# Side-chain recognition between a minibinder and L-fucose mutarotase

The starting design is a helical minibinder of 67 residues, set against L-fucose mutarotase from Alphaproteobacteria.

Target sequence: MTRRLVLALDLVSDAALIADYENLHRPGGVWPEVLDHIRASGVVEMQIWRVDDRMVMVAEVTDDYPRPTPAAQDEAVSRWETLMWRFQKALPAAQAGEKWRPMQPIFDLSQHEPLAGGME

Starting binder: MLSLEELARRSARRAVERENYEQLYGQWKIFAALGDSEEDRRERVRLYRIFKREFFAALARRRREQQ

Co-folded model of the target and the binder:
């Protein structure tokens, strides 16, 4: 079984840096060790969406997420995440060291059954 | 004054307490003041591993307490 996570993070408000960030995430851009690390931690699906300088990550993760990951990947992950901080901007209410912040669900249409549609 | 090692451990425990599991990837902001030399890169990896060890130890304790 998987569960959905939704997280927010901002970008530095600079059009050239935003373009570079997006280019680094195109197919072939993310380093193979980083992709292996993400999957090993229990991430099954992951998408990042942007409007202006605001981002949302939507991920599907296993029930045992997060899993320990192989130490062999630590150097690559460290270098990638350090690189990412050149482009990323912490949310205004973030505490020191916080990057992606989890979002709380506030409305789910499927939990609100339609009276007429429920006849089937 | 806390060492960077103790800050890493404290940050790991706080991340588990707050259920912010993506913090595995964010702790390097605290360590970004380290430069870009080979020594600095090795130190960041060392601190990341301390964070990771403490994080999973704290997560295991929390899961046992919730059973």
């Amino acid at each position: 079984m998987t569960r959905r996570l939704v997280l927010a993070l901002d970008l530095v408000s600079d059009a050239a840096l935003i373009a570079d960030y997006e280019n680094l995430h195109r197919p072939g851009g993310v380093w193979p060790e980083v992709l292996d690390h993400i999957r090993a931690s229990g991430v099954v699906e992951m998408q990042i969406w942007r409007v202006d300088d605001r981002m949302v990550m939507v991920a599907e993760v296993t029930d045992d997420y997060p899993r320990p990951t192989p130490a062999a990947q630590d150097e690559a992950v460290s270098r990638w995440e350090t690189l990412m901080w050149r482009f990323q901007k912490a949310l205004p209410a973030a505490q020191a060291g916080e990057k992606w912040r989890p979002m709380q669900p506030i409305f789910d249409l499927s939990q609100h059954e339609p009276l007429a549609g429920g006849m089937e | 004054m806390l060492s960077l090692e103790e800050l890493a451990r404290r940050s790991a425990r706080r991340a588990v307490e707050r259920e912010n599991y993506e913090q595995l990837y964010g702790q390097w902001k605290i360590f970004a003041a380290l430069g870009d030399s080979e020594e600095d890169r090795r130190e960041r990896v060392r601190l990341y591993r301390i964070f990771k060890r403490e994080f999973f130890a704290a997560l295991a304790r929390r899961r046992r307490e919730q059973q």

The binder sits on the target mainly through its second and fourth helices. Helix 2 reaches target H37, Y65 and W100, while helix 4 lies along the target loop around P66 and the adjoining helix bearing D74 and E75. All structures and outcomes here are model predictions, untested by experiment. Each round makes one swap in the running best, which at first is the starting design.

## Round 1: V45E

When V45E is modeled, the complex with the target is destabilized. Binder V45, on helix 4, rests against target E75. Glutamate keeps that contact, but binder R49 loses its hydrogen bond to the target's A71 backbone. Placing one carboxylate beside another is a likely source of the penalty, and valine stays.

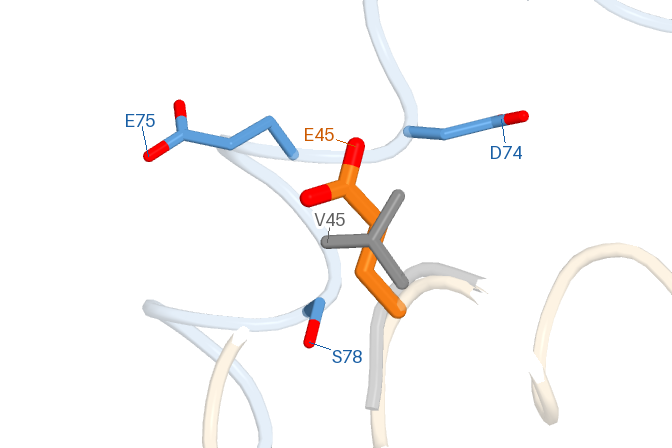
V45E near target D74, E75 and S78, with the old side chain gray, the new one orange and target residues blue. Each close-up shows one of several predicted models, with close polar atoms joined by dashes; some don't hold up in repeat predictions, and the text doesn't count them.

## Round 2: Y25L

For this binder, Y25L is predicted to be binding-neutral. The helix 2 tyrosine hydrogen-bonds to target H37 and lies against both H37 and E81. Leucine retains only the nonpolar contact with H37, which suggests that the tyrosine's other interactions add little on balance. The swap is not kept.

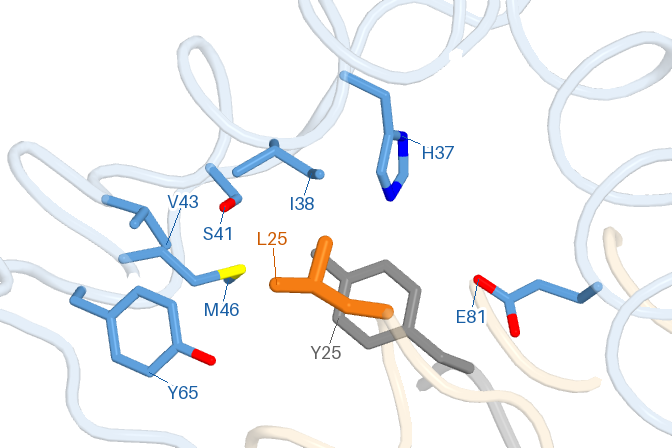
Y25L with target H37, E81 and their neighbors.

## Round 3: F56K

The binder bearing F56K is predicted to stick to the target far worse than the running best. On helix 4, F56 covers target P66, R67 and P68, a natural match between an aromatic ring and proline rings. With lysine, the binder cannot be placed reliably, so its new contacts are unknown. A positive charge near target R67 may be to blame, and the swap is dropped.

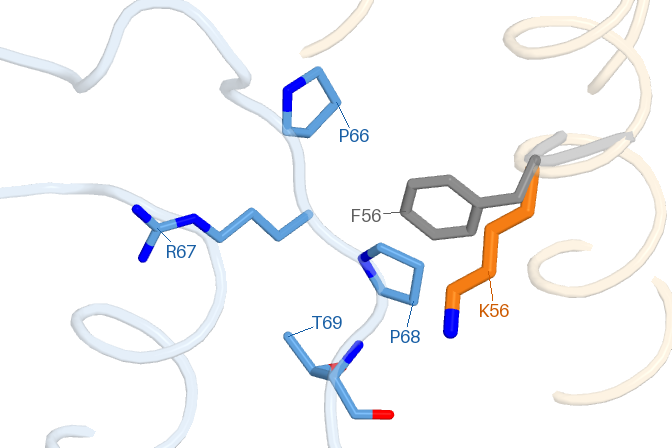
F56K laid onto the earlier design's pose, beside target P66, R67, P68 and T69.

## Round 4: V45A

Modeling V45A gives a less stable complex. Where valine leans on target E75, alanine only grazes E75 and S78. Binder R49 loses both its bond to the target's A71 backbone and its salt bridge with D74, and binder Y25 loses its bond to target H37. Valine, which is retained, seems to supply enough bulk to seat helix 4 without adding a charge.

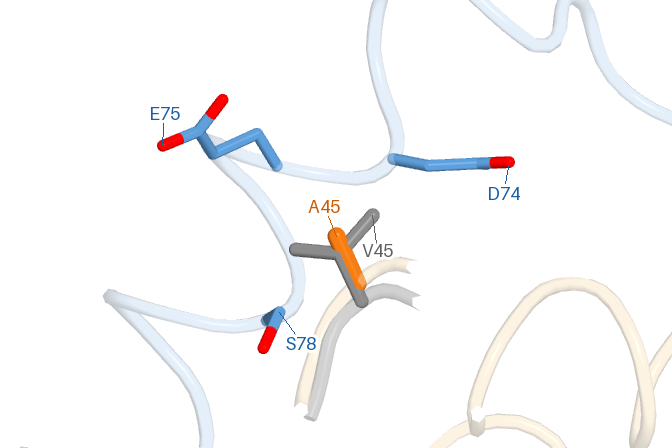
V45A beside target D74, E75 and S78.

## Round 5: K52E

K52E is predicted to hinder binding and is set aside. From helix 4, K52 hydrogen-bonds to the backbone and side chain of target T69 and forms a salt bridge with D74. Glutamate merely brushes P68 and T69, and binder V45, Y48 and R49 lose contacts too. New salt bridges, from binder R18 to target E98 and from binder R41 to target E75, do not compensate. An acid probably suits this site poorly because it cannot donate hydrogen bonds and would repel D74.

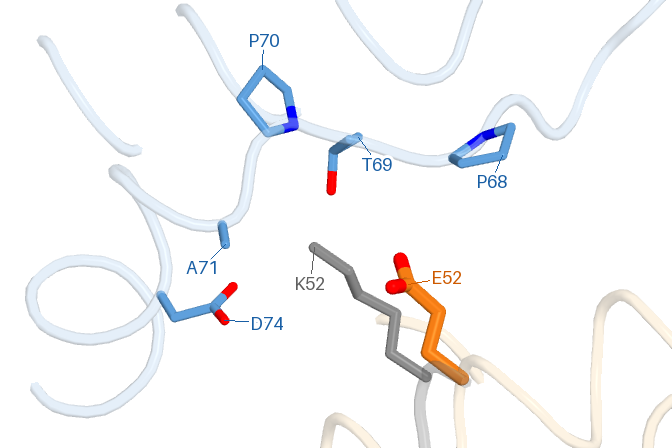
K52E near target P68, T69, A71 and D74.

## Round 6: R49L

With R49L, the binder is expected to hold the target less well than the running best. The helix 4 arginine lies against target D74, pairs with its charge and hydrogen-bonds to the A71 backbone. Leucine still touches D74 but can make neither polar interaction. That loss may contribute, although one substitution cannot separate the effects of charge and shape. Arginine remains.

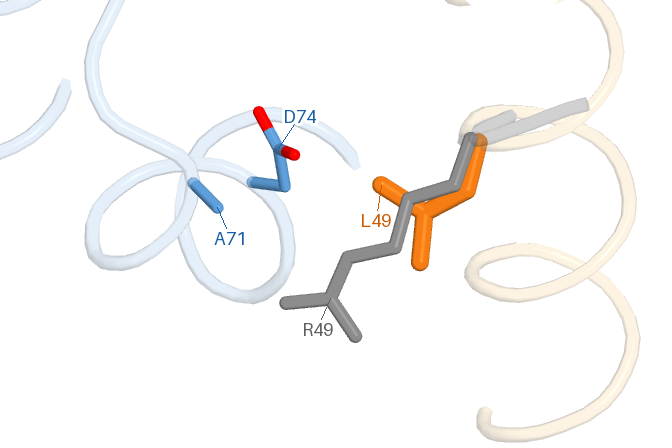
R49L beside target A71 and D74.

## Round 7: Y48N

When Y48N is modeled, the stability of the complex is essentially unaffected. Binder Y48, also on helix 4, lays its ring against target D74, whereas the shorter asparagine hydrogen-bonds to target S78. One kind of contact apparently substitutes for the other, and with no gain, tyrosine stays.

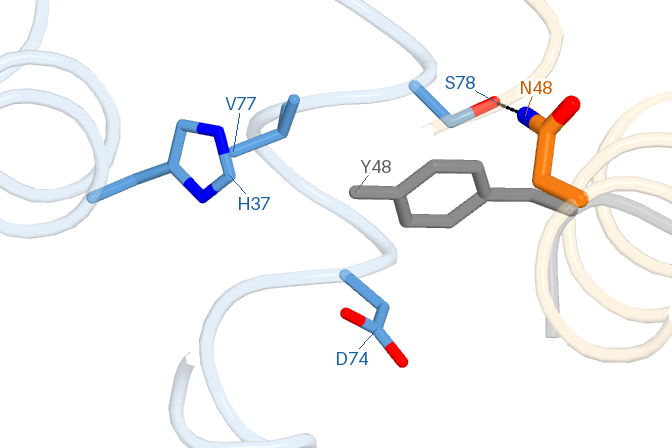
Y48N among target H37, D74, V77 and S78.

## Round 8: F56Q

For this binder, F56Q makes little difference to predicted binding and is not adopted. Glutamine touches only target P68, giving up the ring's contacts with P66 and R67, and binder N20 loses its hydrogen bond to target E98. An aromatic ring therefore appears dispensable here. The large penalty in round 3 more likely reflects something particular to lysine, such as its charge.

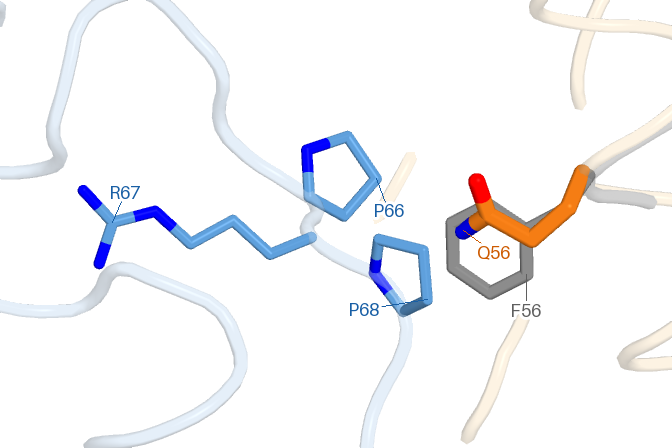
F56Q beside target P66, R67 and P68.

## Round 9: R49K

The binder bearing R49K is predicted to stick about as well as the running best. Lysine preserves arginine's close contact and salt bridge with target D74, but not the hydrogen bond to the A71 backbone. That bond seems expendable, so its loss alone is unlikely to explain earlier setbacks. The running best is unchanged.

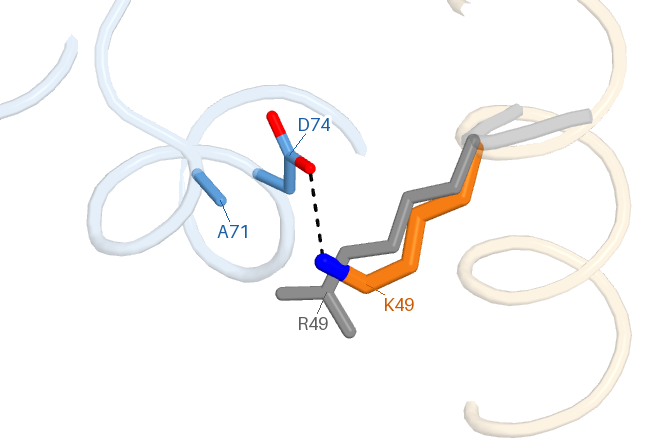
R49K beside target A71 and D74.

## Round 10: R49I

Modeled with R49I, the complex is about as stable as before, and the swap is left behind. Like leucine, isoleucine touches target D74 without arginine's polar bonds. Elsewhere, binder R18 gains a salt bridge with target E98, while binder Y25 loses its bond to target H37 and binder I30 leaves target G97. A positive charge at position 49 is evidently not required. The distant salt bridge may compensate, but the local contacts do not explain why isoleucine fares better than leucine.

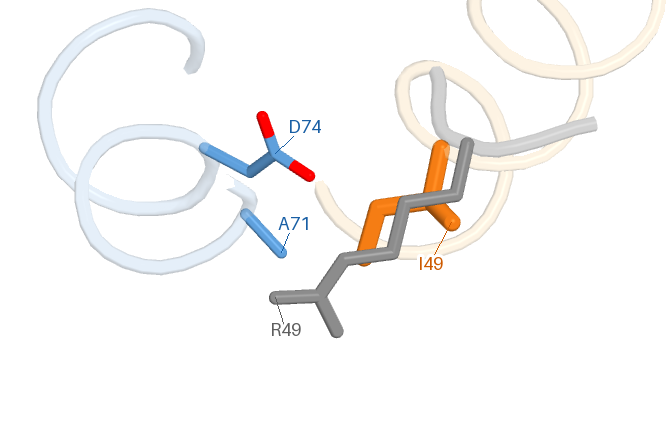
R49I beside target A71 and D74.

## Round 11: Q27R

Q27R is computed to be neutral for binding. Binder Q27, in the loop after helix 2, only skims target G97. Arginine extends that glancing contact to target E98 but forms no salt bridge with it. Bringing opposite charges near each other seems insufficient here, and glutamine is retained.

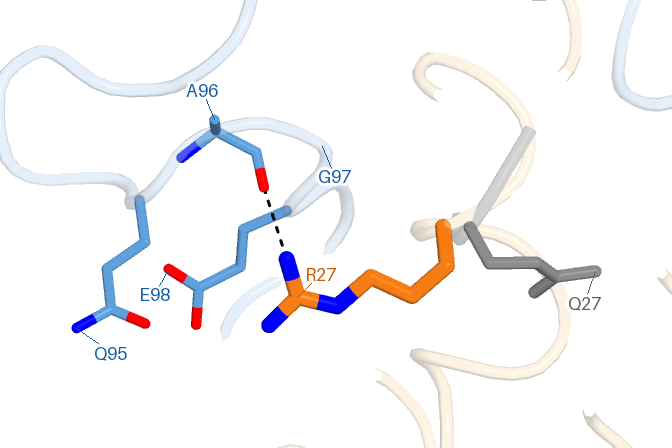
Q27R near target Q95, A96, G97 and E98.

## Round 12: R41H

The binder carrying R41H is predicted to stick to the target better than the running best. On helix 4, R41 has no lasting contact with the target, while histidine settles against target R79. Binder E38 also gains a salt bridge with R79, though binder Y25 loses its bond to target H37. Replacing a positive side chain with a mostly neutral ring plausibly lets the target's arginine approach. R41H is carried forward in the new running best.

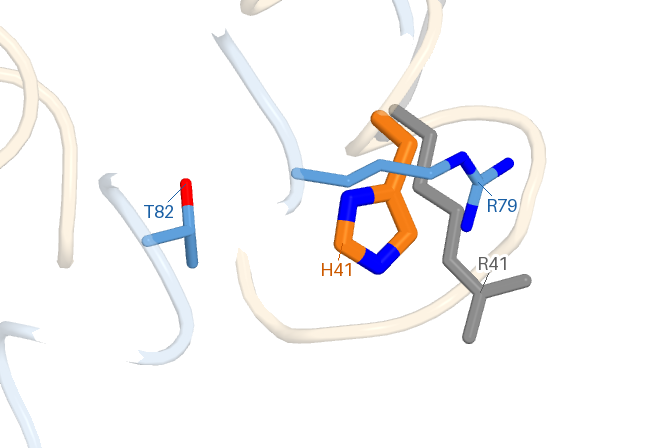
R41H beside target R79 and T82.

## Round 13: E38F

When E38F is modeled, the complex is destabilized. Binder E38, on helix 4, forms the salt bridge with target R79 while lying close to the like charge of target E75. Phenylalanine finds no stable partner, and binder N20 loses its bond to target E98. The attraction to R79 appears to outweigh any repulsion from E75, and glutamate stays.

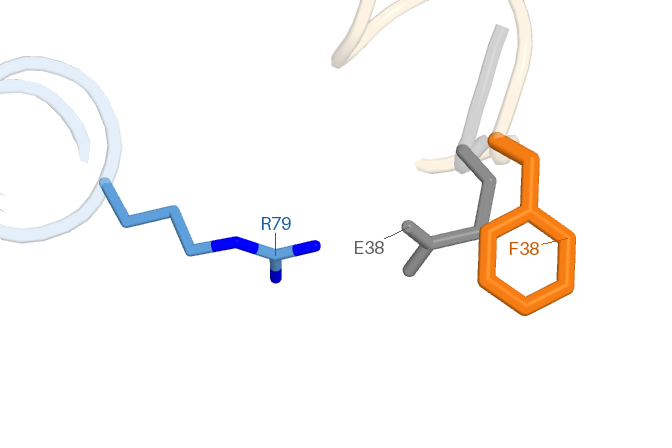
E38F near target R79.

## Round 14: K29L

For this binder, K29L neither helps nor hinders predicted binding. Lysine, on helix 3, rests against target W85, and leucine does the same, suggesting that the contact depends on hydrocarbon more than charge. Binder I30, R44 and R63 lose contacts with target A96, T82 and the D64 backbone, respectively, at no evident net cost. The swap is not taken up.

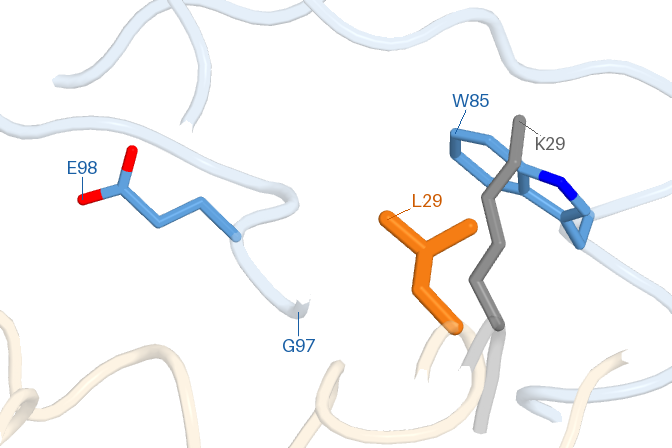
K29L with target W85, G97 and E98.

## Round 15: Y25R

With Y25R, the binder is expected to grip the target better than the running best. Tyrosine by now lies against target H37 and E81 without a hydrogen bond. Arginine keeps those contacts, adds target I38, and hydrogen-bonds to H37 and S41. Its long stem and hydrogen-donating tip seem to serve this partly polar site more fully than tyrosine or leucine.

Along helix 2, binder E22 now reaches target M57, binder Q23 bonds to the target's K99 backbone, and binder L24 meets target H37. Binder N20 and I30 give up their links to target E98 and A96. Y25R joins R41H in the running best.

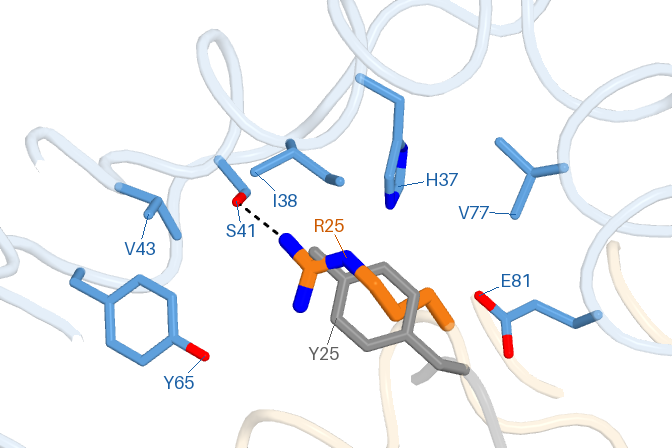
Y25R among target H37, I38, S41 and E81.

## Round 16: S11R

Modeling S11R leaves the complex about equally stable. Serine, on helix 1, makes no consistent target contact, whereas arginine reaches target A96 and hydrogen-bonds to its backbone. Meanwhile, binder Q23 and L24 lose their new contacts with target K99 and H37. The gains and losses may cancel, and serine stays.

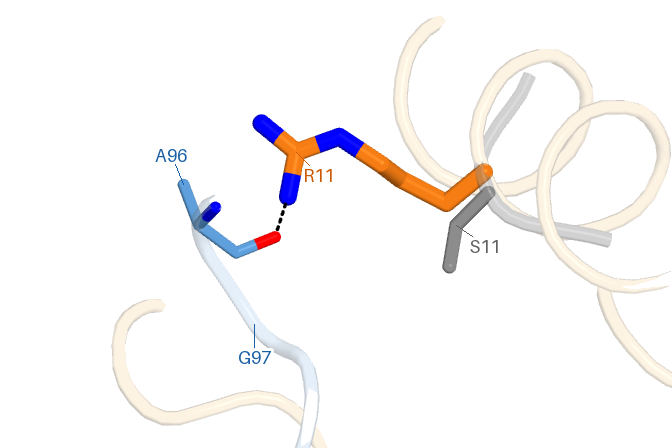
S11R near target A96 and G97.

## Round 17: K52Y

K52Y is predicted to be binding-neutral and is not kept. Tyrosine preserves lysine's hydrogen bond to the target's T69 backbone but loses the bond to its side chain and the salt bridge with D74. Binder Y48 trades contact with target V77 for a hydrogen bond to H37, and binder R25 picks up V77. Taken with K52E, this suggests that position 52 can do without a positive charge if it still donates a hydrogen bond and carries no negative charge.

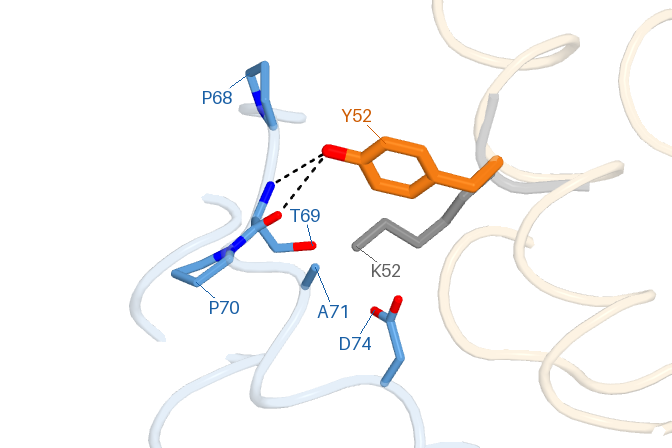
K52Y near target P68, T69, A71 and D74.

## Round 18: R25A

The binder bearing R25A is predicted to stick worse than the running best. Alanine loses arginine's hydrogen bonds to target H37 and S41 and its contact with I38, only lightly touching H37, V77 and E81. The contacts that binder E22, Q23 and L24 gained in round 15 also vanish. This supports the inference that arginine, which stays, helps seat helix 2 as a whole.

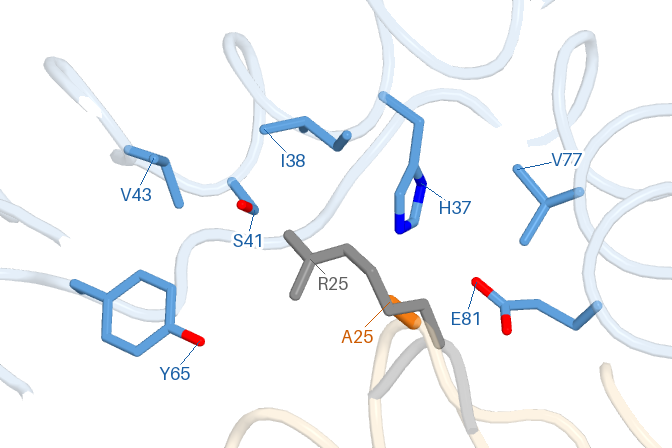
R25A among target H37, I38, S41, V77 and E81.

## The resulting design

The best design overall carries R41H and Y25R. It is predicted to bind far better than the starting design, and its interface is modeled with confidence.

Final binder: MLSLEELARRSARRAVERENYEQLRGQWKIFAALGDSEEDHRERVRLYRIFKREFFAALARRRREQQ

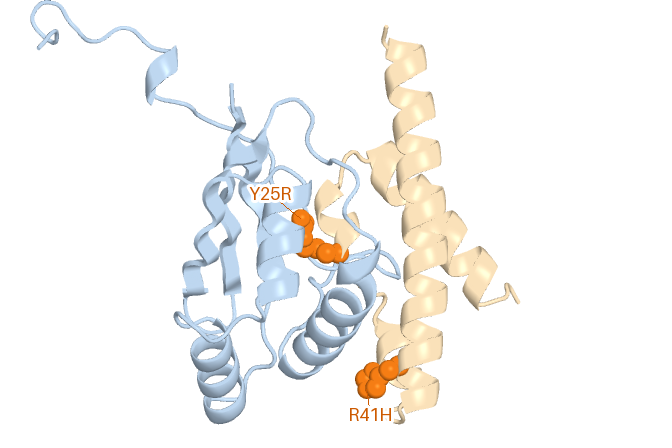
The whole final complex, with the target pale blue, the binder pale orange and the side chains that differ from the start as orange spheres.

## What this target wants from a binder

The predictions favor arginine at binder position 25, long enough to lie against target H37, I38 and E81 while hydrogen-bonding to H37 and S41. Around target R79, they favor histidine at binder position 41 and glutamate at 38.

Along the target's acidic D74 and E75, the models prefer valine at binder position 45 and a hydrogen-bond donor for target T69, lysine or tyrosine, at 52. Position 49 accepts arginine, lysine or isoleucine, and 48 accepts tyrosine or asparagine. Over the target's prolines, position 56 works with phenylalanine or uncharged glutamine. Binder Y21, F55 and L59 also rest on target P66, and binder E22 bonds to target Y65, but these positions were not varied.

The predictions argue most strongly against lysine at binder position 56. They also disfavor glutamate at 45 or 52, alanine at 25 or 45, leucine at 49 and phenylalanine at 38. Adding arginine at 11 or 27 brings no predicted benefit, so an extra contact is best judged together with what happens across the rest of the interface.